# Mutating a minibinder against flagellar FliJ

The target is the flagellar protein FliJ from Syntrophomonadaceae.

Target sequence: MKAFQFRLQTKLTIALRQEQLAREELQRASFVRDQIADELAEMIERLGNLHASIRNMIQDSEHFEKILIVREYIPIVSASIQELELKLIQAEKRVEECRLDLLEKKKETRTMEKLKEKAWQRYLHELQLEEQKLIDEVANTAHYRSHQIEESR

Starting binder sequence: MRLSLRTLIYVVSIIIRRRARRGLPPPSLDEFLEFIELFLDDPDEIKKAAEAFEKAVAEIEDDQ

In silico complex, binder last:
């Protein structure tokens, strides 16, 4: 009796490796997207604080120079926010590309796994048929052992 | 200045979650509305942002 061998095992192994690489790339893309979102959140919160600071200083004439400095800083922060939004959009596109690639690699792996399951079920059926033939060959059954199964590979 | 509604909703969720982890209360709806008017001019978008804000606050409280 032969041990089970899947003829496409090398292709299955390659598909599993390709799926893992796609998963790792999705994780890297997601990390980049999350970092840009964190930076954008920080800058947006900073812009809100700058506007709040101006409102708090309006009634104090000794703060006019500070108000002017903050007002000149606001366009700089606003430009950074616009740049970060563009980067976030691109990072989100990259995440979606990686997600779709992972889905394709999962389909390839699933296909190979289905083929292996079918081959395994066929092997089990052939094993049962061989075992029944052995039972039918009554007189010599004492010397058929697990070693014979391995040697017939 | 203008940001997309989608970006604002996402970023506001990040801000609310960061404040919650630090034990800080979320901003009031009024504070949020003053803030969001820096980025949005369309009343329909402002309404959607307010709804998303209230949803994000409720989700943080449920996770507590």
């Amino acid at each position: 009796m032969k041990a089970f061998q899947f003829r496409l095992q090398t292709k299955l192994t390659i598909a599993l490796r390709q799926e893992q690489l796609a998963r790792e790339e999705l994780q890297r893309a997601s990390f980049v997207r999350d970092q840009i979102a964190d930076e954008l959140a920080e800058m947006i919160e900073r812009l809100g604080n700058l506007h709040a600071s101006i409102r708090n200083m309006i009634q104090d004439s000794e703060h006019f120079e500070k108000i002017l400095i903050v007002r000149e800083y606001i366009p700089i922060v606003s430009a950074s926010i616009q740049e970060l939004e563009l980067k976030l959009i691109q990072a989100e596109k990259r995440v979606e590309e990686c997600r779709l690639d992972l889905l394709e690699k999962k389909k390839e792996t699933r296909t190979m796994e289905k083929l292996k399951e079918k081959a395994w079920q066929r092997y089990l059926h052939e094993l049962q048929l061989e075992e029944q033939k052995l039972i039918d060959e009554v007189a010599n059954t004492a010397h058929y052992r697990s070693h014979q199964i391995e040697e017939s590979r | 200045m203008r940001l997309s509604l989608r970006t604002l909703i996402y970023v506001v969720s990040i801000i609310i979650r960061r404040r919650a982890r630090r034990g800080l209360p979320p901003p009031s709806l009024d504070e949020f509305l003053e803030f969001i008017e820096l980025f949005l001019d369309d009343p329909d978008e402002i309404k959607k942002a307010a709804e998303a804000f209230e949803k994000a606050v409720a989700e943080i409280e449920d996770d507590q």

Every structure and every effect on binding here is a computer prediction, not a measurement.

## P to Y at position 27

We begin in a binder loop, changing P to Y at position 27. The proline has no lasting contact with the target.

Predicted affinity rises, and this mutant becomes the best design so far. Y27 lies against the target's E45 and hydrogen-bonds to it, probably because tyrosine spans a gap that proline cannot. Elsewhere, binder R22 gains a salt bridge to the same glutamate, binder L38 reaches target L47, and binder I15 takes over from V11 against target I44. We carry Y27 forward.

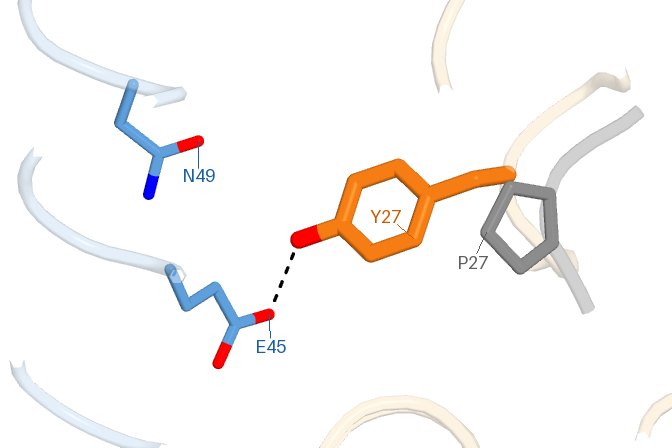
P to Y at position 27 beside target E45 and N49, with the old side chain gray, the new one orange and target residues blue. Dashes in these pictures mark polar contacts in a single prediction; the description keeps to bonds found in a majority of the models.

## A to I at position 52

In the binder's third helix, we change A to I at position 52. The alanine does not engage the target.

This mutant ranks lower than the best design so far. The isoleucine does not engage the target either, so the contacts leave the drop unexplained. We keep the alanine.

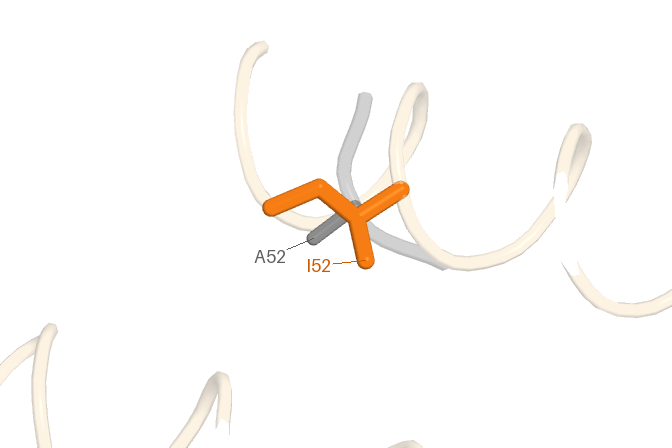
A to I at position 52, with no target residue near enough to draw.

## R to K at position 22 and F to Y at position 39

Now take two mutations together: R to K at position 22 and F to Y at position 39. R22, in the binder's first helix, pairs with target E45. F39, in the second, rests against target I44, L47 and I81.

The pair is predicted to bind far worse, and we discard it. No reliable arrangement of the complex emerges. A hydroxyl may be costly to bury among those hydrophobic residues, although this mutant alone cannot separate the two mutations.

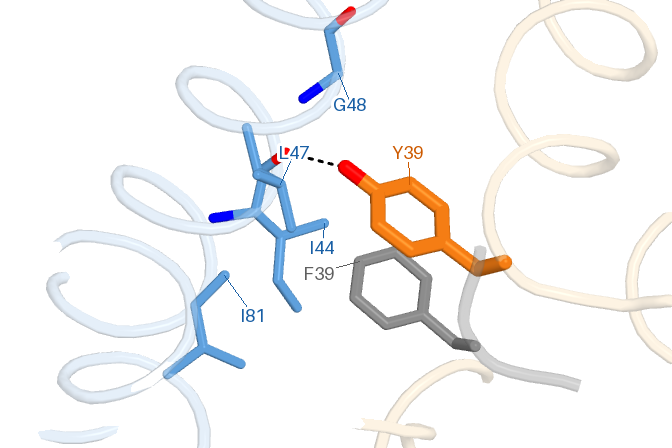
F to Y at position 39, with target I44, L47, G48 and I81.

## R to N at position 6 and L to I at position 38

Next come R to N at position 6 and L to I at position 38. Binder R6, in the first helix, forms a salt bridge with target E92, while L38, in the second, touches target L47 and H51.

Together they are predicted to be neutral, and neither is kept. N6 gives up the salt bridge, and I38 has the same partners as the leucine. This suggests that the bridge is dispensable and that a similar aliphatic side chain can serve at position 38.

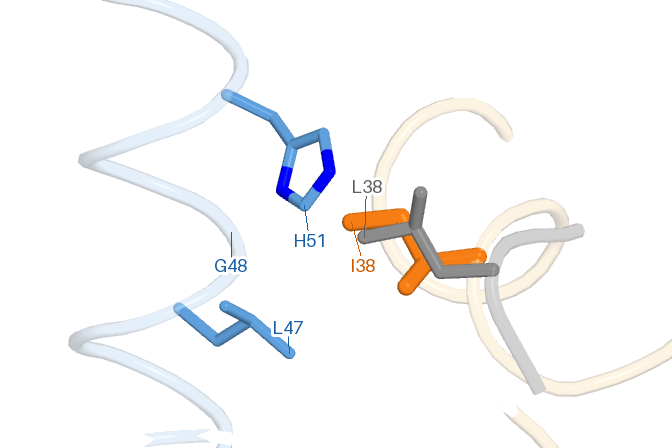
L to I at position 38, with target L47, G48 and H51.

## M to S at position 1 and R to Y at position 19

Here we change M to S at position 1 and R to Y at position 19. The binder's terminal methionine lies on target S78, I81 and Q82, whereas R19, in the first helix, only grazes target E45.

Predicted affinity falls steeply, so both original residues stay. The mutant cannot be placed on the target with confidence. Losing methionine's hydrophobic contact could be responsible, as could losing a positive charge near a glutamate.

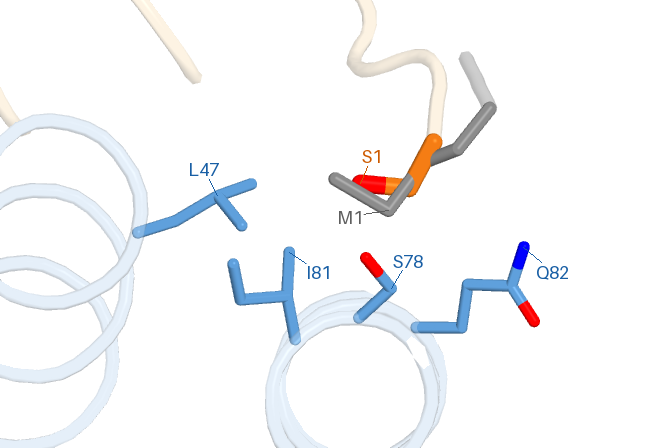
M to S at position 1, with target L47, S78, I81 and Q82.

## I to F at position 15

Consider I to F at position 15. From the binder's first helix, this isoleucine sits against target A41, I44 and E45.

The mutation is predicted to be strongly deleterious, and we leave it behind. With no trustworthy bound structure, we can only infer why. Both side chains are hydrophobic, so shape is the likely issue: a large, flat ring may not fit where the branched isoleucine does.

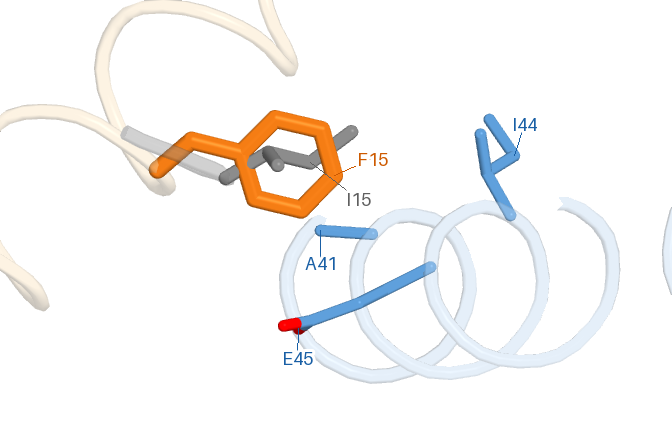
I to F at position 15, with target A41, I44 and E45.

## R to L at position 18 and E to Q at position 34

This mutant combines R to L at position 18 with E to Q at position 34. Binder R18 leans on target E42 from the first helix, and binder E34 forms a salt bridge with target R55 from the second.

It ranks far lower and is dropped. L18 merely brushes target D38, A41 and E42, and Q34 hardly reaches R55. Each mutation removes a charge facing an opposite charge on the target, a plausible cost that we cannot divide between them.

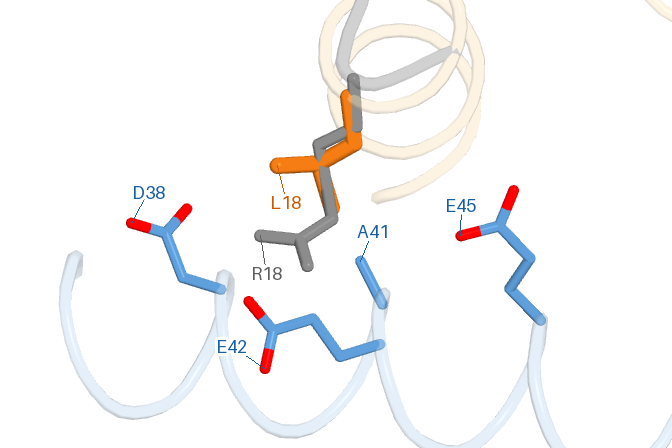
R to L at position 18, with target D38, A41, E42 and E45.

## F to M at position 32

In the binder's second helix, we change F to M at position 32. The phenylalanine has no regular partner on the target.

Predicted affinity is essentially unchanged. Methionine finds no partner either, although binder V11 regains its contact with target I44. The position seems to tolerate another hydrophobic residue, and we continue with F32.

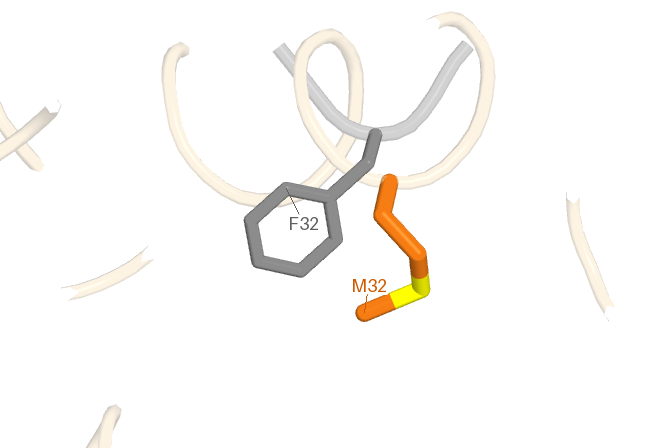
F to M at position 32, with no target residue within drawing distance.

## L to K at position 3 and F to I at position 39

Now we pair L to K at position 3 with F to I at position 39. L3, in the binder's opening loop, contacts target I44, I81 and E85. Binder F39 shares those isoleucines and also touches target L47.

These mutations are predicted to impair binding severely, and we take neither. The complex has no convincing geometry. One mutation brings a charge to a hydrophobic patch and the other shrinks a side chain covering it, so either could do harm.

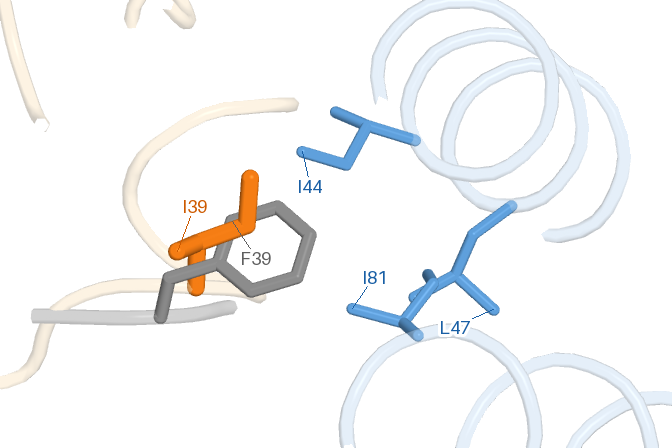
F to I at position 39, with the mutant laid onto the earlier design's pose beside target I44, L47 and I81.

## L to R at position 3

What about L to R at position 3, on its own? Again we replace the leucine that meets target I44, I81 and E85.

The mutant is predicted to bind much worse, with no dependable placement on the target. This time position 3 alone accounts for the loss. Arginine could in principle pair with E85, but the site appears to need leucine's nonpolar packing more. L3 stays.

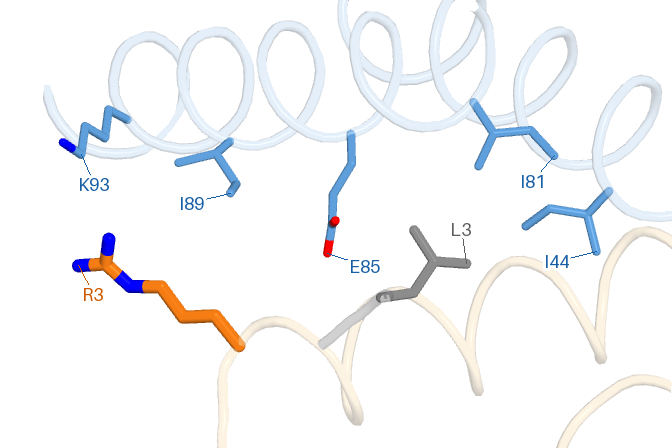
L to R at position 3, superimposed on the earlier design's pose with target I44, I81, E85, I89 and K93.

## R to E at position 6 and Y to R at position 27

We turn to R to E at position 6 and Y to R at position 27. Binder R6 pairs with target E92, and binder Y27 both touches and hydrogen-bonds to target E45.

Predicted affinity falls a long way, and we reject the pair. R27 does make a salt bridge to E45, but E6 has no stable contact, and binder L38 loses target L47. Repulsion between E6 and target E92 may contribute, as may the missing tyrosine ring. Notice that a new salt bridge does not guarantee a better design.

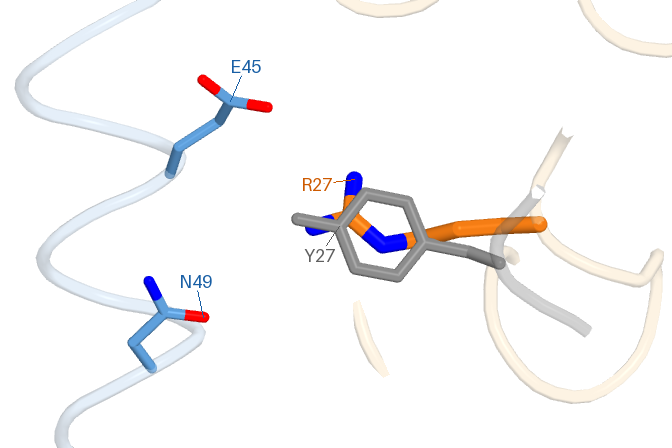
Y to R at position 27, with target E45 and N49.

## L to R at position 33

Back in the binder's second helix, we change L to R at position 33, where the leucine makes no consistent target contact.

The mutation is predicted to be neutral and is not carried forward. Arginine also stays clear of the target, presumably with its charge in solvent.

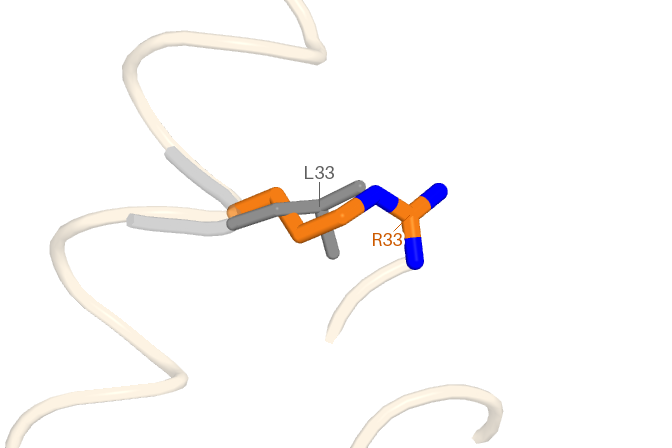
L to R at position 33, with no target residue close enough to show.

## R to M at position 6

Next is R to M at position 6, replacing the binder arginine that pairs with target E92.

This mutant ranks about level with the best design so far, which stays as it is. M6 makes no persistent target contact. With the mutation isolated, we have firmer grounds to infer that the salt bridge contributes little.

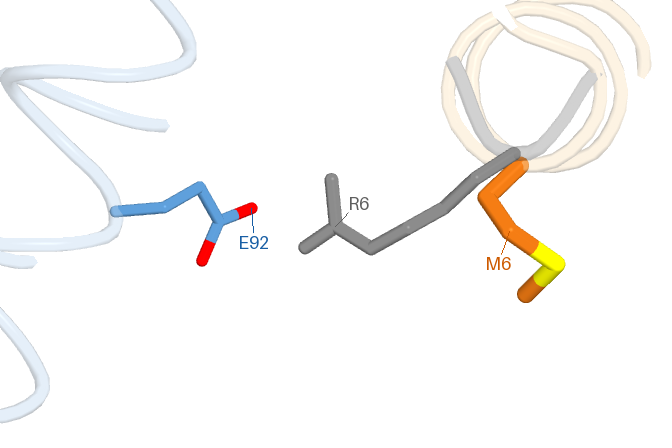
R to M at position 6, with target E92.

## R to K at position 22

We revisit R to K at position 22, now by itself. The arginine forms a salt bridge with target E45.

Predicted affinity holds steady, and we stay with arginine. Lysine preserves the bridge, so either positive side chain seems adequate. That points to F to Y at position 39 as the likely source of the large loss when the two came together.

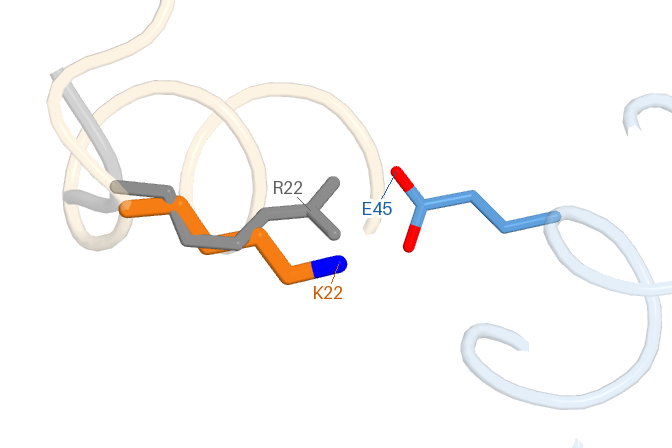
R to K at position 22, with target E45.

## V to L at position 11 and E to D at position 34

Here the mutations are V to L at position 11 and E to D at position 34. V11, in the binder's first helix, touches target L40, and binder E34 pairs with target R55.

The combination is predicted to bind worse, so we set it aside. L11 reaches target A37 as well as L40, and D34 retains the bridge, but binder L3 loses target I81. The larger leucine or the shorter aspartate may shift how the binder sits.

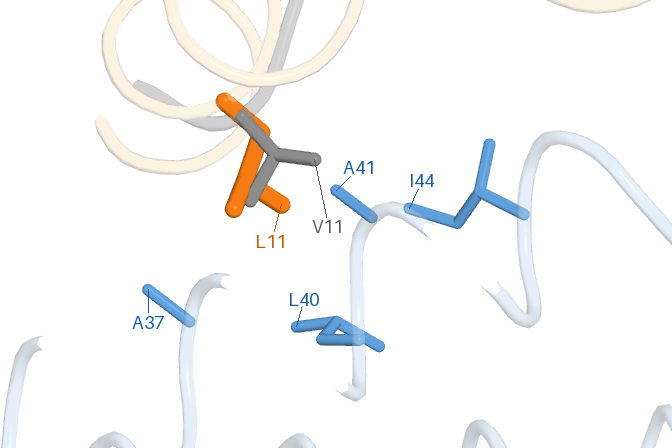
V to L at position 11, with target A37, L40, A41 and I44.

## R to E at position 2 and Y to H at position 10

Take R to E at position 2 together with Y to H at position 10. Binder R2 hydrogen-bonds through its backbone to target Q82. Y10, in the first helix, rests on target A37 and L88.

This pair is predicted to be highly deleterious and goes no further. Its binding mode is uncertain. Histidine offers less packing surface than tyrosine, and the charge reversal may be unwelcome near an acidic target face, but neither explanation is tested alone.

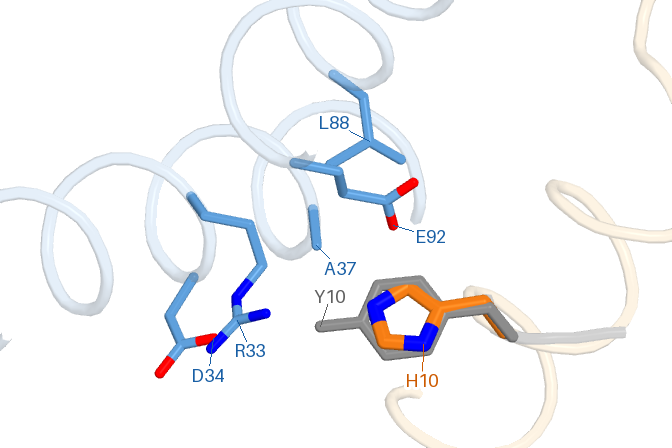
Y to H at position 10, with target R33, D34, A37, L88 and E92.

## R to N at position 2 and I to V at position 15

Now we combine R to N at position 2 with I to V at position 15. Recall that R2's backbone bonds to target Q82, while I15 contacts target A41, I44 and E45.

The mutant ranks much lower, yields no credible bound structure, and is dropped. If valine is too small and phenylalanine too bulky, position 15 demands a close fit. However, both mutants that replace binder R2 fare badly, so losing that arginine may also matter.

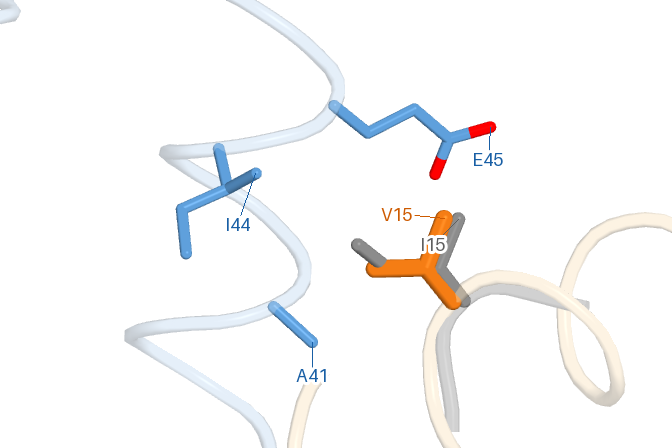
I to V at position 15, with target A41, I44 and E45.

## F to L at position 35 and A to M at position 50

This mutant carries F to L at position 35 and A to M at position 50. F35, in the binder's second helix, lies over target G48. A50, in the third, has no settled target contact.

The pair is predicted to improve binding, and both mutations enter the best design so far. L35 contacts target I44, M50 stays off the interface, and binder Y27 loses its hydrogen bond to target E45. Leucine may fit the hydrophobic surface better than the ring does, though we cannot exclude an indirect contribution from M50.

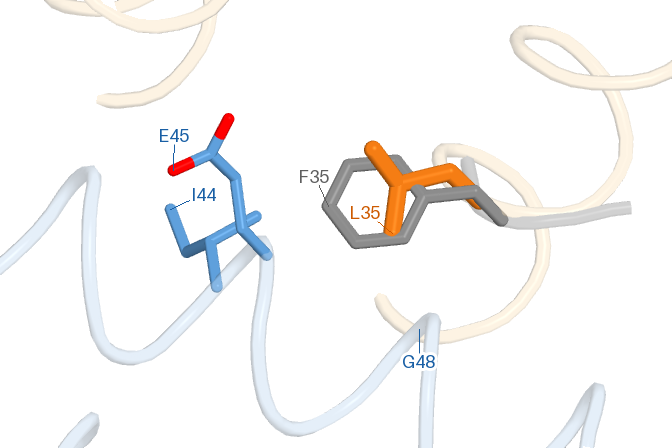
F to L at position 35, with target I44, E45 and G48.

## L to K at position 8 and L to I at position 35

From that design, we change L to K at position 8 and L to I at position 35. L8, in the binder's first helix, only skims target I44, whereas L35 sits against it.

Predicted affinity rises, and we keep both mutations. I35 maintains the I44 contact, and K8 has no steady partner. The binder's N-terminal contacts shift: L3 gains target L88 and I89, T7 gains L88, and M1 leaves target S78, I81 and Q82. This repacking may explain the gain, but we cannot credit either mutation alone.

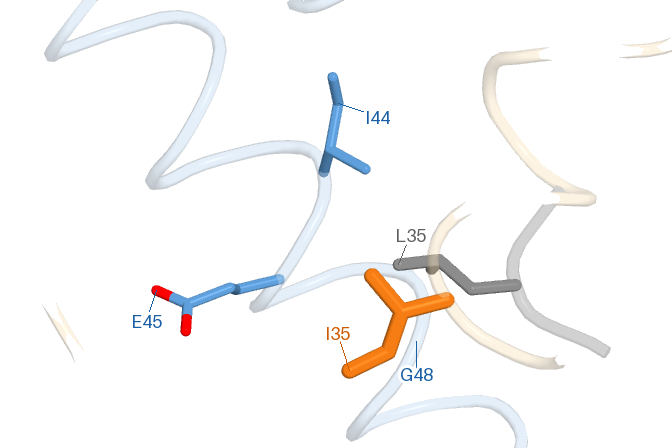
L to I at position 35, with target I44, E45 and G48.

## What this target wants from a binder

That mutant is the best overall and ranks far higher than the starting design. It carries P to Y at position 27, A to M at position 50, L to K at position 8, and F to I at position 35, reached by way of leucine.

Final binder sequence: MRLSLRTKIYVVSIIIRRRARRGLPPYSLDEFLEIIELFLDDPDEIKKAMEAFEKAVAEIEDDQ

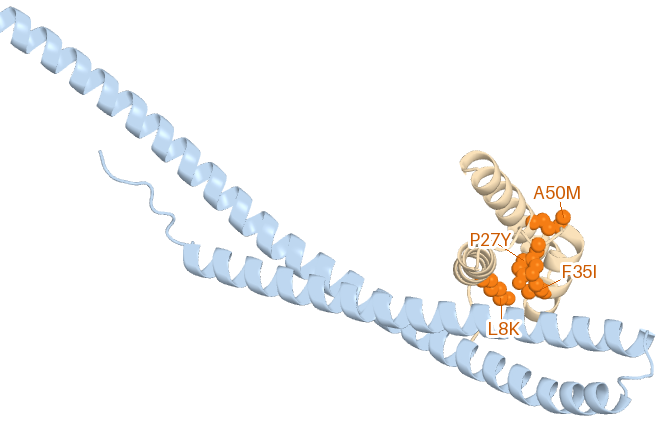
The whole final complex, with the target pale blue, the binder pale orange and side chains that differ from the start as orange spheres.

The final interface is modelled with confidence, and the predictions favor closely fitted hydrophobic side chains at its center. Binder V11, I14 and I15 cover target A37, L40, A41 and I44. Binder I35 and F39 also meet I44, and L38 extends the contact to target L47 and H51. Binder L3 lies on target E85, L88 and I89. The preferred choices appear to be leucine at position 3, isoleucine at 15, a branched aliphatic residue at 35 and phenylalanine at 39.

Around that center, the predictions favor complementary charges and hydrogen bonds. Binder R18, R21 and R22 pair with the acidic patch formed by target D38 and E45, with lysine also acceptable at 22, and binder E34 pairs with target R55. Binder T7 and Y10 hydrogen-bond to target E92 and D34, respectively. Tyrosine at 27, the only mutation predicted to be beneficial in isolation, again hydrogen-bonds to target E45 in the final model.

Binder positions 6, 32 and 33 each tolerate the single mutation tried there. The predictions argue against a positive charge at position 3 or an aromatic ring at 15. Less directly, because the evidence comes from paired mutations, they also argue against adding a hydroxyl at 39 or removing the charges at 18 and 34 together.